The target is 2-phosphoglycerate kinase from Bacillota.

Target sequence: MVILIGGVSCTGKTVMAQKLLEKYKIPYLSIDHIKMGLIHGSKYCDFSATDGDNELTYKLWPIVKGIIMTNIENGQHIIIEGCYLPPEQIGDFESNYLKQIIALYIGFSKNYLEKHFDSGIIEHRSEIEQKEIDNYYMNKDNYIKLHSQVKELCEKNNAQFFEINDNYTEEINNVYKWIDEQVEAKMQS

Starting binder, a 65-residue minibinder: NRPMTAWEVLAEMNLLLTEHDLEYVPEALRLFGLAIYAYAEGDDEAAREYYRQFRREYLGIDDDR

Predicted structure:
């Protein structure tokens, strides 16, 4: 069984992966770690950290797909989280792999981002330089656009998408409940 | 007491990168990248060697005893 947690950065994917590891004793991998490990550890790496998200997704997905397939073939459970999981390609798995995959995406609504964009900065604002705050605000409109694009891709491809609109703590619990139902269903088959 | 598989090495290094603030340390990431290749080749011994190096250099743990 493989659990895929996708979505734009800073949606709580890493925390979710850690909580699922604690609950189910299933290891997780960060695609960001895979990306940076390949960049620094491979003389044959044909991508860099500054490449565009679509280009990075295209180049990382075959590697991540190979990890997914290997874990399923070996009867191993894994959680994979990151922002390079293409909603449009999850359905391309053959049925013997696809039945072992739980894929979900988390995103923020425009309303949430307009109200709560500063929450992560506010927790650490005494430690955040003004330059970092200014760059954060300069990226807000792009961040809203990225979340909307992932939502649209998920809807088009019938991928499970969870939009956080107002109260993160209450709404993220619905995501954990859905995951628990999916895990239970896979374990019963 | 059994030796770690390449998979177990990769999973453990992934956690340690976050836990020890090594996510942006080039040399730590290089060892993780080498462990990814060892995993892809099914080379458990190479993966364990990279893990030993990682623990020695960044965690101060000498597994050579």
């Amino acid at each position: 069984m493989v659990i895929l947690i996708g979505g734009v950065s800073c949606t709580g994917k890493t925390v979710m992966a850690q909580k699922l590891l604690e609950k189910y004793k299933i290891p997780y991998l960060s695609i960001d770690h895979i990306k940076m490990g390949l960049i620094h550890g491979s003389k044959y790496c044909d991508f860099s950290a500054t490449d565009g998200d679509n280009e990075l997704t295209y180049k990382l997905w075959p590697i991540v797909k190979g990890i997914i397939m290997t874990n399923i073939e070996n009867g191993q459970h894994i959680i994979i989280e990151g922002c390079y999981l293409p909603p449009e390609q999850i359905g391309d798995f053959e049925s013997n792999y696809l039945k072992q995959i739980i894929a979900l995406y988390i995103g923020f609504s425009k309303n949430y981002l307009e109200k709560h964009f500063d929450s992560g900065i506010i927790e650490h604002r005494s430690e955040i330089e003004q330059k970092e705050i200014d760059n954060y605000y300069m990226n807000k409109d792009n961040y809203i656009k990225l979340h909307s694009q992932v939502k649209e891709l998920c809807e088009k491809n019938n991928a499970q998408f969870f939009e956080i609109n107002d109260n993160y703590t209450e709404e993220i619990n619905n995501v954990y409940k859905w995951i628990d139902e999916q895990v239970e269903a896979k374990m019963q088959s | 007491n059994r030796p770690m598989t390449a998979w177990e090495v990769l999973a453990e290094m992934n956690l340690l990168l976050t836990e020890h603030d090594l996510e942006y340390v080039p040399e730590a990431l290089r060892l993780f990248g080498l462990a990814i290749y060892a995993y892809a080749e099914g080379d458990d011994e190479a993966a364990r060697e990279y893990y030993r190096q990682f623990r020695r250099e960044y965690l101060g743990i000498d597994d050579d005893r």

All structures and binding effects here are computed estimates, and it would take experiments to confirm them.

Trial 1 makes two substitutions in the binder's first helix, L to A at position 15 and L to E at position 17. For this variant, the predicted strength of binding shrinks sharply relative to the parent, meaning the best design so far, which here is the starting one. In the parent, L15 packs against target L21 and Y28, and L17 against target H33. The variant has no reliable placement on the target, so its contacts cannot be read. Alanine shortens one hydrophobic side chain and glutamate puts a charge in place of the other, so either could be responsible. Neither is kept.

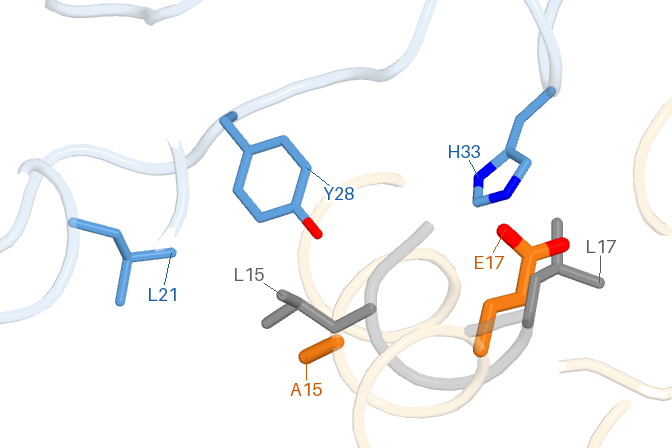
Binder substitutions L to A at 15 and L to E at 17, laid onto the parent's pose near target L21, Y28 and H33, with old side chains gray, new ones orange and target residues blue. Throughout, dashed lines are the polar contacts of just the one model drawn; some don't hold up in repeat predictions, and the text doesn't count them.

Trial 2 changes I to W at position 36, in the second helix. In this variant, the modelled interaction with the target is greatly weakened. The parent's I36 rests on I34 and L38, hydrophobic residues a turn apart on a target helix. With tryptophan, the complex is no longer predicted with confidence. The side chain is still hydrophobic, so the likely trouble is fitting a broad, rigid indole into a space that suits isoleucine.

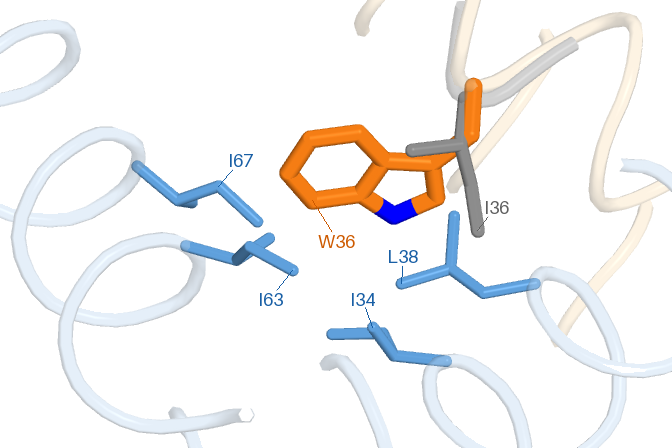
I to W at binder position 36, laid onto the parent's pose, with target I34, L38, I63 and I67.

Trial 3 takes a binder loop residue, E to L at position 23. With leucine introduced, the predicted verdict for binding is severe impairment. E23 both packs against target H33 and forms a hydrogen bond with it, while the variant settles into no dependable pose. Leucine can offer a nonpolar surface but has no side-chain oxygen to accept a hydrogen bond, which suggests that this edge of the histidine is better served by a polar partner.

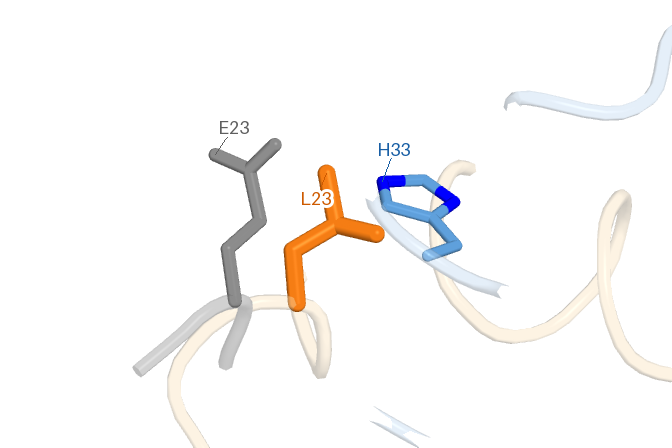
E to L at binder position 23, with target H33.

Trial 4 substitutes P to V at position 26, early in the second helix. Against the parent, the variant loses heavily on predicted affinity. P26 lies against target H40, and the valine variant cannot be placed with any certainty. Proline presents a compact ring and also restrains the backbone, often comfortably so near the start of a helix. Valine is similar in size but may reproduce neither the surface nor the local geometry.

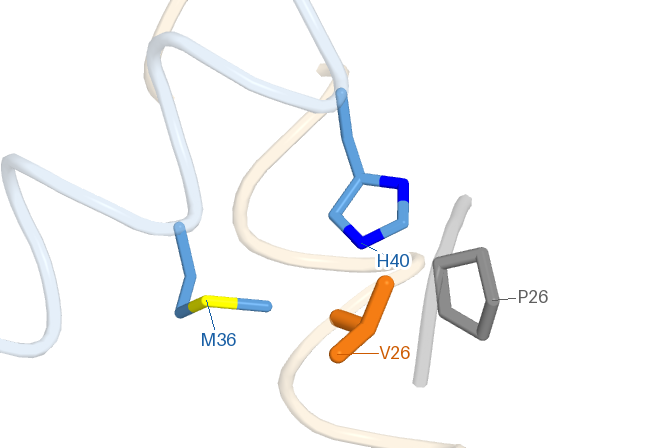
P to V at binder position 26, laid onto the parent's pose, with target M36 and H40.

Trial 5 is F to H at position 32, in the second helix. Logged against the parent, its computed binding is far worse. F32 packs on target H33 and I34, and with histidine there is no trustworthy model of the complex. The side chain remains aromatic, but its ring is smaller and more polar, and plausibly covers the hydrocarbon of target I34 less well.

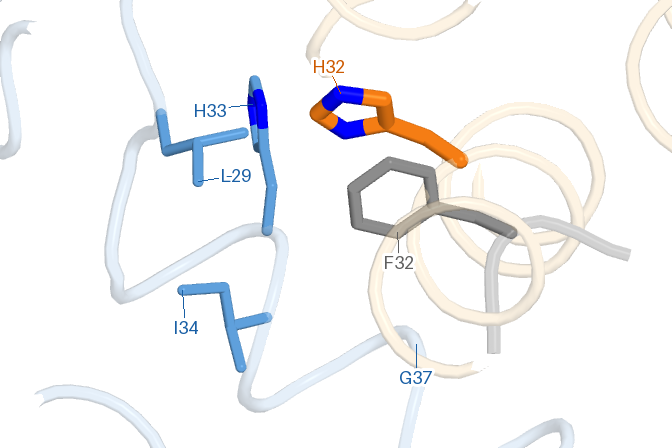
F to H at binder position 32, with target L29, H33, I34 and G37.

Trial 6 pairs W to F at position 7 with F to W at position 32. For this variant, the expected strength of binding falls steeply. In the parent, W7 in the first helix packs against L29 and I78 on the target's strands, while F32 meets target H33 and I34. No convincing pose remains. The smaller ring at 7 could leave a gap and the larger one at 32 could crowd the target helix, but the trial cannot separate these possibilities.

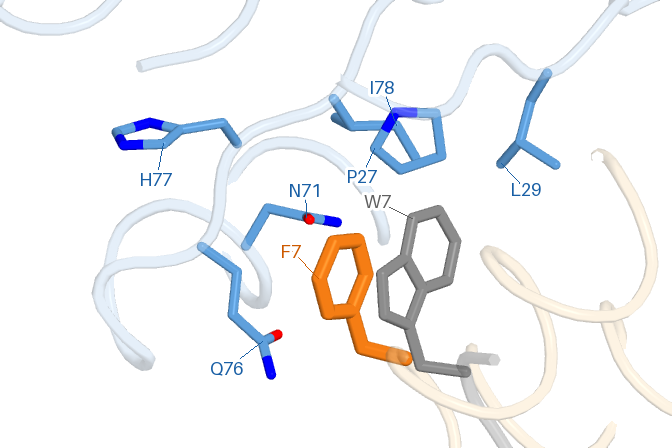
W to F at binder position 7, with target P27, L29, N71, Q76, H77 and I78.

Trial 7 combines I to W at position 36 with Y to L at position 37. The interaction with the target is predicted to be much weakened. The parent's I36 contacts target I34 and L38, and its Y37 packs on target L38 and S42 and hydrogen bonds to that serine. The variant's placement is again uncertain. Leucine gives up the tyrosine's ring and hydroxyl, but tryptophan at 36 is already very costly alone, so all that follows is that leucine at 37 does not rescue it.

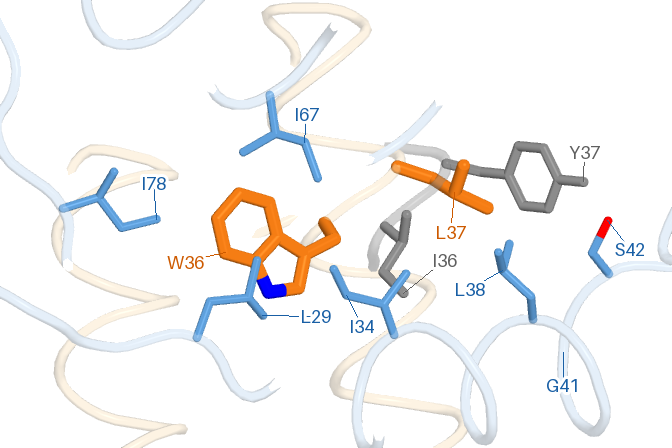
I to W at binder position 36 and Y to L at 37, with target L29, I34, L38, G41, S42, I67 and I78.

Trial 8 changes L to V at position 29 of the binder's second helix. With valine in place, the computed verdict is a large impairment of binding. Here the contacts can be compared, and V29 packs on target M36 and H40 just as the leucine does. The losses appear elsewhere: binder L10 no longer packs on the target's L29, and binder E23 no longer packs on target H33. Valine is shorter and branches closer to the backbone, so it may shift how the binder sits. A substitution can keep its own partners and still disturb the wider interface.

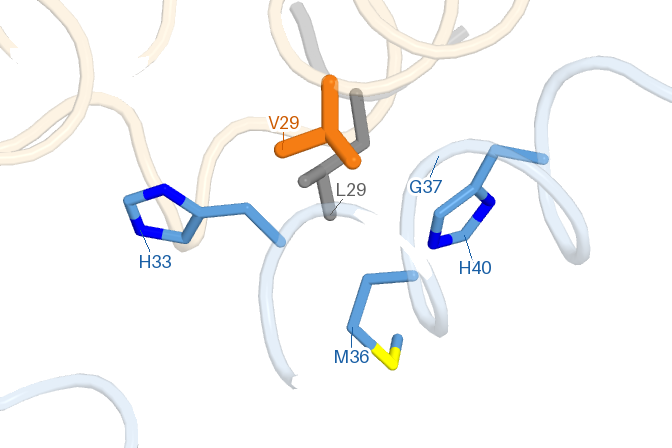
L to V at binder position 29, with target H33, M36, G37 and H40.

Trial 9 introduces F to R at position 32. The variant trails the parent by a wide margin on predicted affinity. The phenyl ring that lies against target H33 and I34 gives way to a long, flexible, positively charged side chain, and no reliable binding mode emerges. Burying that charge beside an isoleucine would be expensive, which may explain the result.

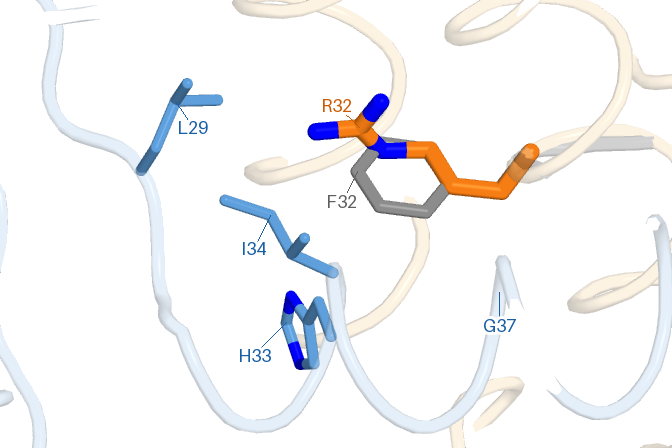
F to R at binder position 32, laid onto the parent's pose, with target L29, H33, I34 and G37.

Trial 10 is R to Y at position 30, in the second helix. With the parent as reference, modelled binding comes out far worse. R30 packs against target H40 and G41, whereas the variant's position on the target is unresolved. Arginine can bend its long chain along a surface, and a rigid tyrosine ring may be unable to follow. The contacts do not show whether shape or the lost charge matters more.

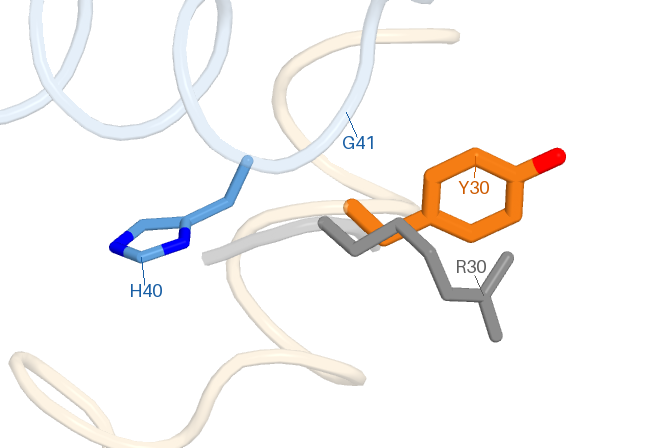
R to Y at binder position 30, with target H40 and G41.

Trial 11 substitutes G to N at position 33, also in the second helix. For this variant, the computed strength of binding drops a long way. The parent's G33 only grazes target G37, L38 and G41, yet with asparagine the predicted complex becomes unreliable. Glycines facing one another let helices approach closely, so the value of this position probably lies in having no side chain to get in the way.

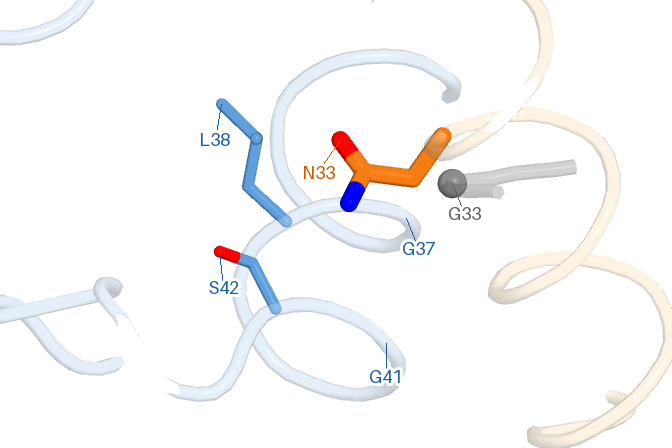
G to N at binder position 33, with target G37, L38, G41 and S42.

Trial 12 changes F to S at position 32. In this variant, the predicted interaction with the target is severely weakened. Serine removes the ring that packs on target H33 and I34, and the model offers no firm pose. A short polar side chain would presumably leave that patch uncovered.

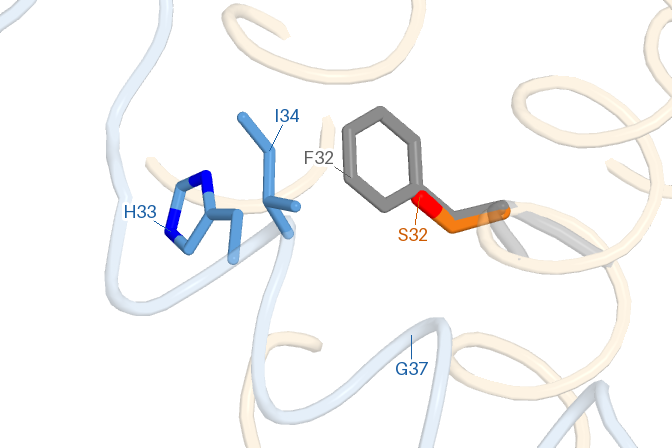
F to S at binder position 32, laid onto the parent's pose, with target H33, I34 and G37.

Trial 13 makes the substitution F to Y at position 32. With tyrosine introduced, the predicted verdict for binding is improvement. F32 packs on target H33 and I34, while Y32 packs on H33 without a steady contact to I34. No hydrogen bond from the new hydroxyl to the target appears, so the contacts do not explain the gain. Tyrosine does retain the six-membered ring that histidine, arginine and serine lack, suggesting that this size and shape suit the site. The variant becomes the parent.

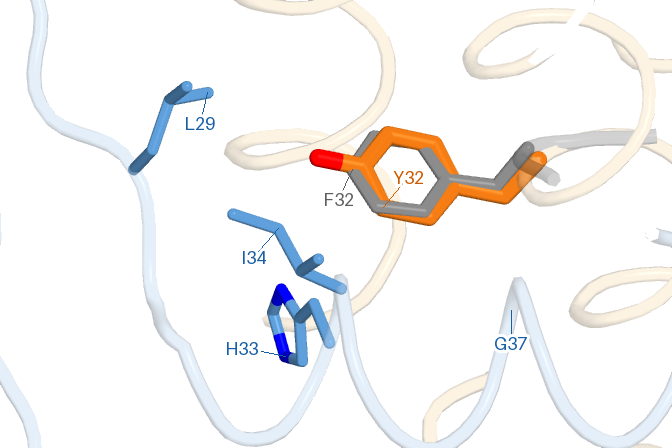
F to Y at binder position 32, with target L29, H33, I34 and G37.

Trial 14 takes the parent, now carrying Y32, and changes G to V at position 33. The variant loses badly on expected affinity. Glycine makes only glancing contact with target G37, L38 and G41, and with valine the binder has no credible docked position. Since polar asparagine and nonpolar valine both fare poorly here, lack of room between the helices is the simplest inference. Glycine stays.

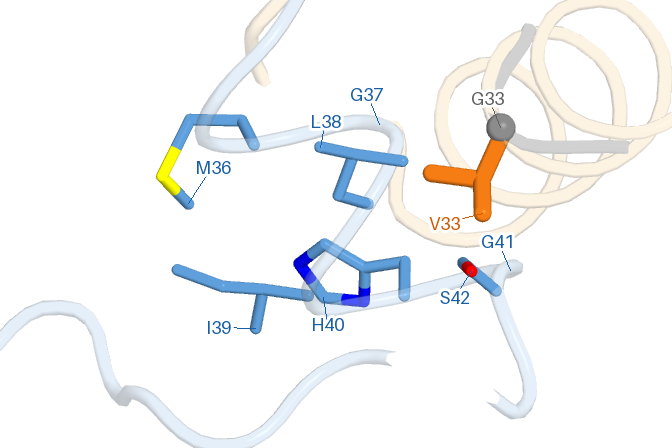
G to V at binder position 33, laid onto the parent's pose, with target M36 through S42.

Trial 15 combines W to N at position 7 with Y to S at position 39. Logged against the parent, its predicted binding is better. W7 in this parent packs on target L29, N71 and I78, whereas N7 hydrogen bonds to target T70 and packs on N71. Y39, in the second helix, only brushes target I67, T70 and N71, and S39 makes no lasting contact.

Other contacts move too. Binder T5 gains a hydrogen bond to target Q76, and binder A11 and Y32 regain their packing on target P27 and I34, respectively. The backbone of binder N14 loses its hydrogen bond to target H33, and binder L15 leaves target L21 and Y28. Removing both bulky rings may let the binder settle toward the polar T70, N71 and Q76, though neither substitution can be credited alone. Both are carried forward.

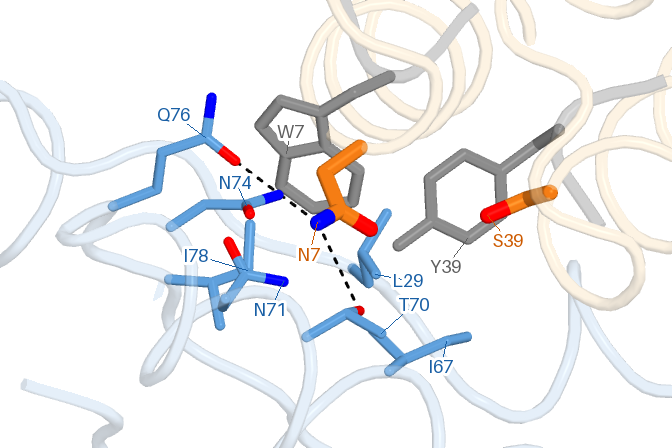
W to N at binder position 7 and Y to S at 39, with target L29, I67, T70, N71, N74, Q76 and I78.

The best design overall comes from trial 15 and carries W to N at position 7, F to Y at position 32 and Y to S at position 39. Its predicted binding is far better than that of the start, and its interface is modelled with confidence.

Final binder: NRPMTANEVLAEMNLLLTEHDLEYVPEALRLYGLAIYASAEGDDEAAREYYRQFRREYLGIDDDR

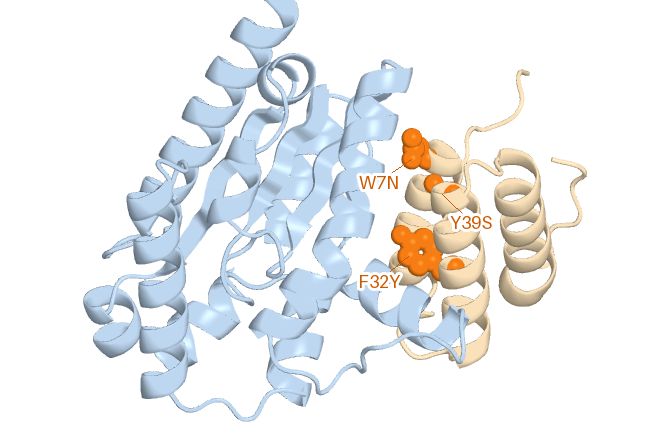
The whole final complex, with the target pale blue, the binder pale orange and the side chains that differ from the start as orange spheres.

The predictions favor a binder that fits closely along the target helix running from H33 to G41. On the binder's second helix, that means glycine at 33, a six-membered aromatic ring at 32 against target H33 and I34, with tyrosine preferred, and a moderately sized hydrophobe such as isoleucine at 36 against target I34 and L38. Binder P26, L29 and R30 gather around target H40, with the leucine also reaching M36. Binder Y37 packs on target L38, G41 and S42 and hydrogen bonds to the backbone of L38.

Target H33 is also met by binder L17, E23 and N14. Glutamate is favored over leucine at 23, although it keeps only its packing in the final model. N14, never varied, hydrogen bonds to that histidine and to the backbone of target Y28 and S30. Toward target T70, N71 and Q76, the predictions favor small polar side chains, with binder T5 and N7 making hydrogen bonds and N7 accompanied by serine at 39.

The computed results argue against adding a side chain at binder position 33, tryptophan at 36, histidine, arginine or serine at 32, valine at 26 or 29, and tyrosine at 30. They also disfavor alanine at 15 together with glutamate at 17, and phenylalanine at 7 together with tryptophan at 32.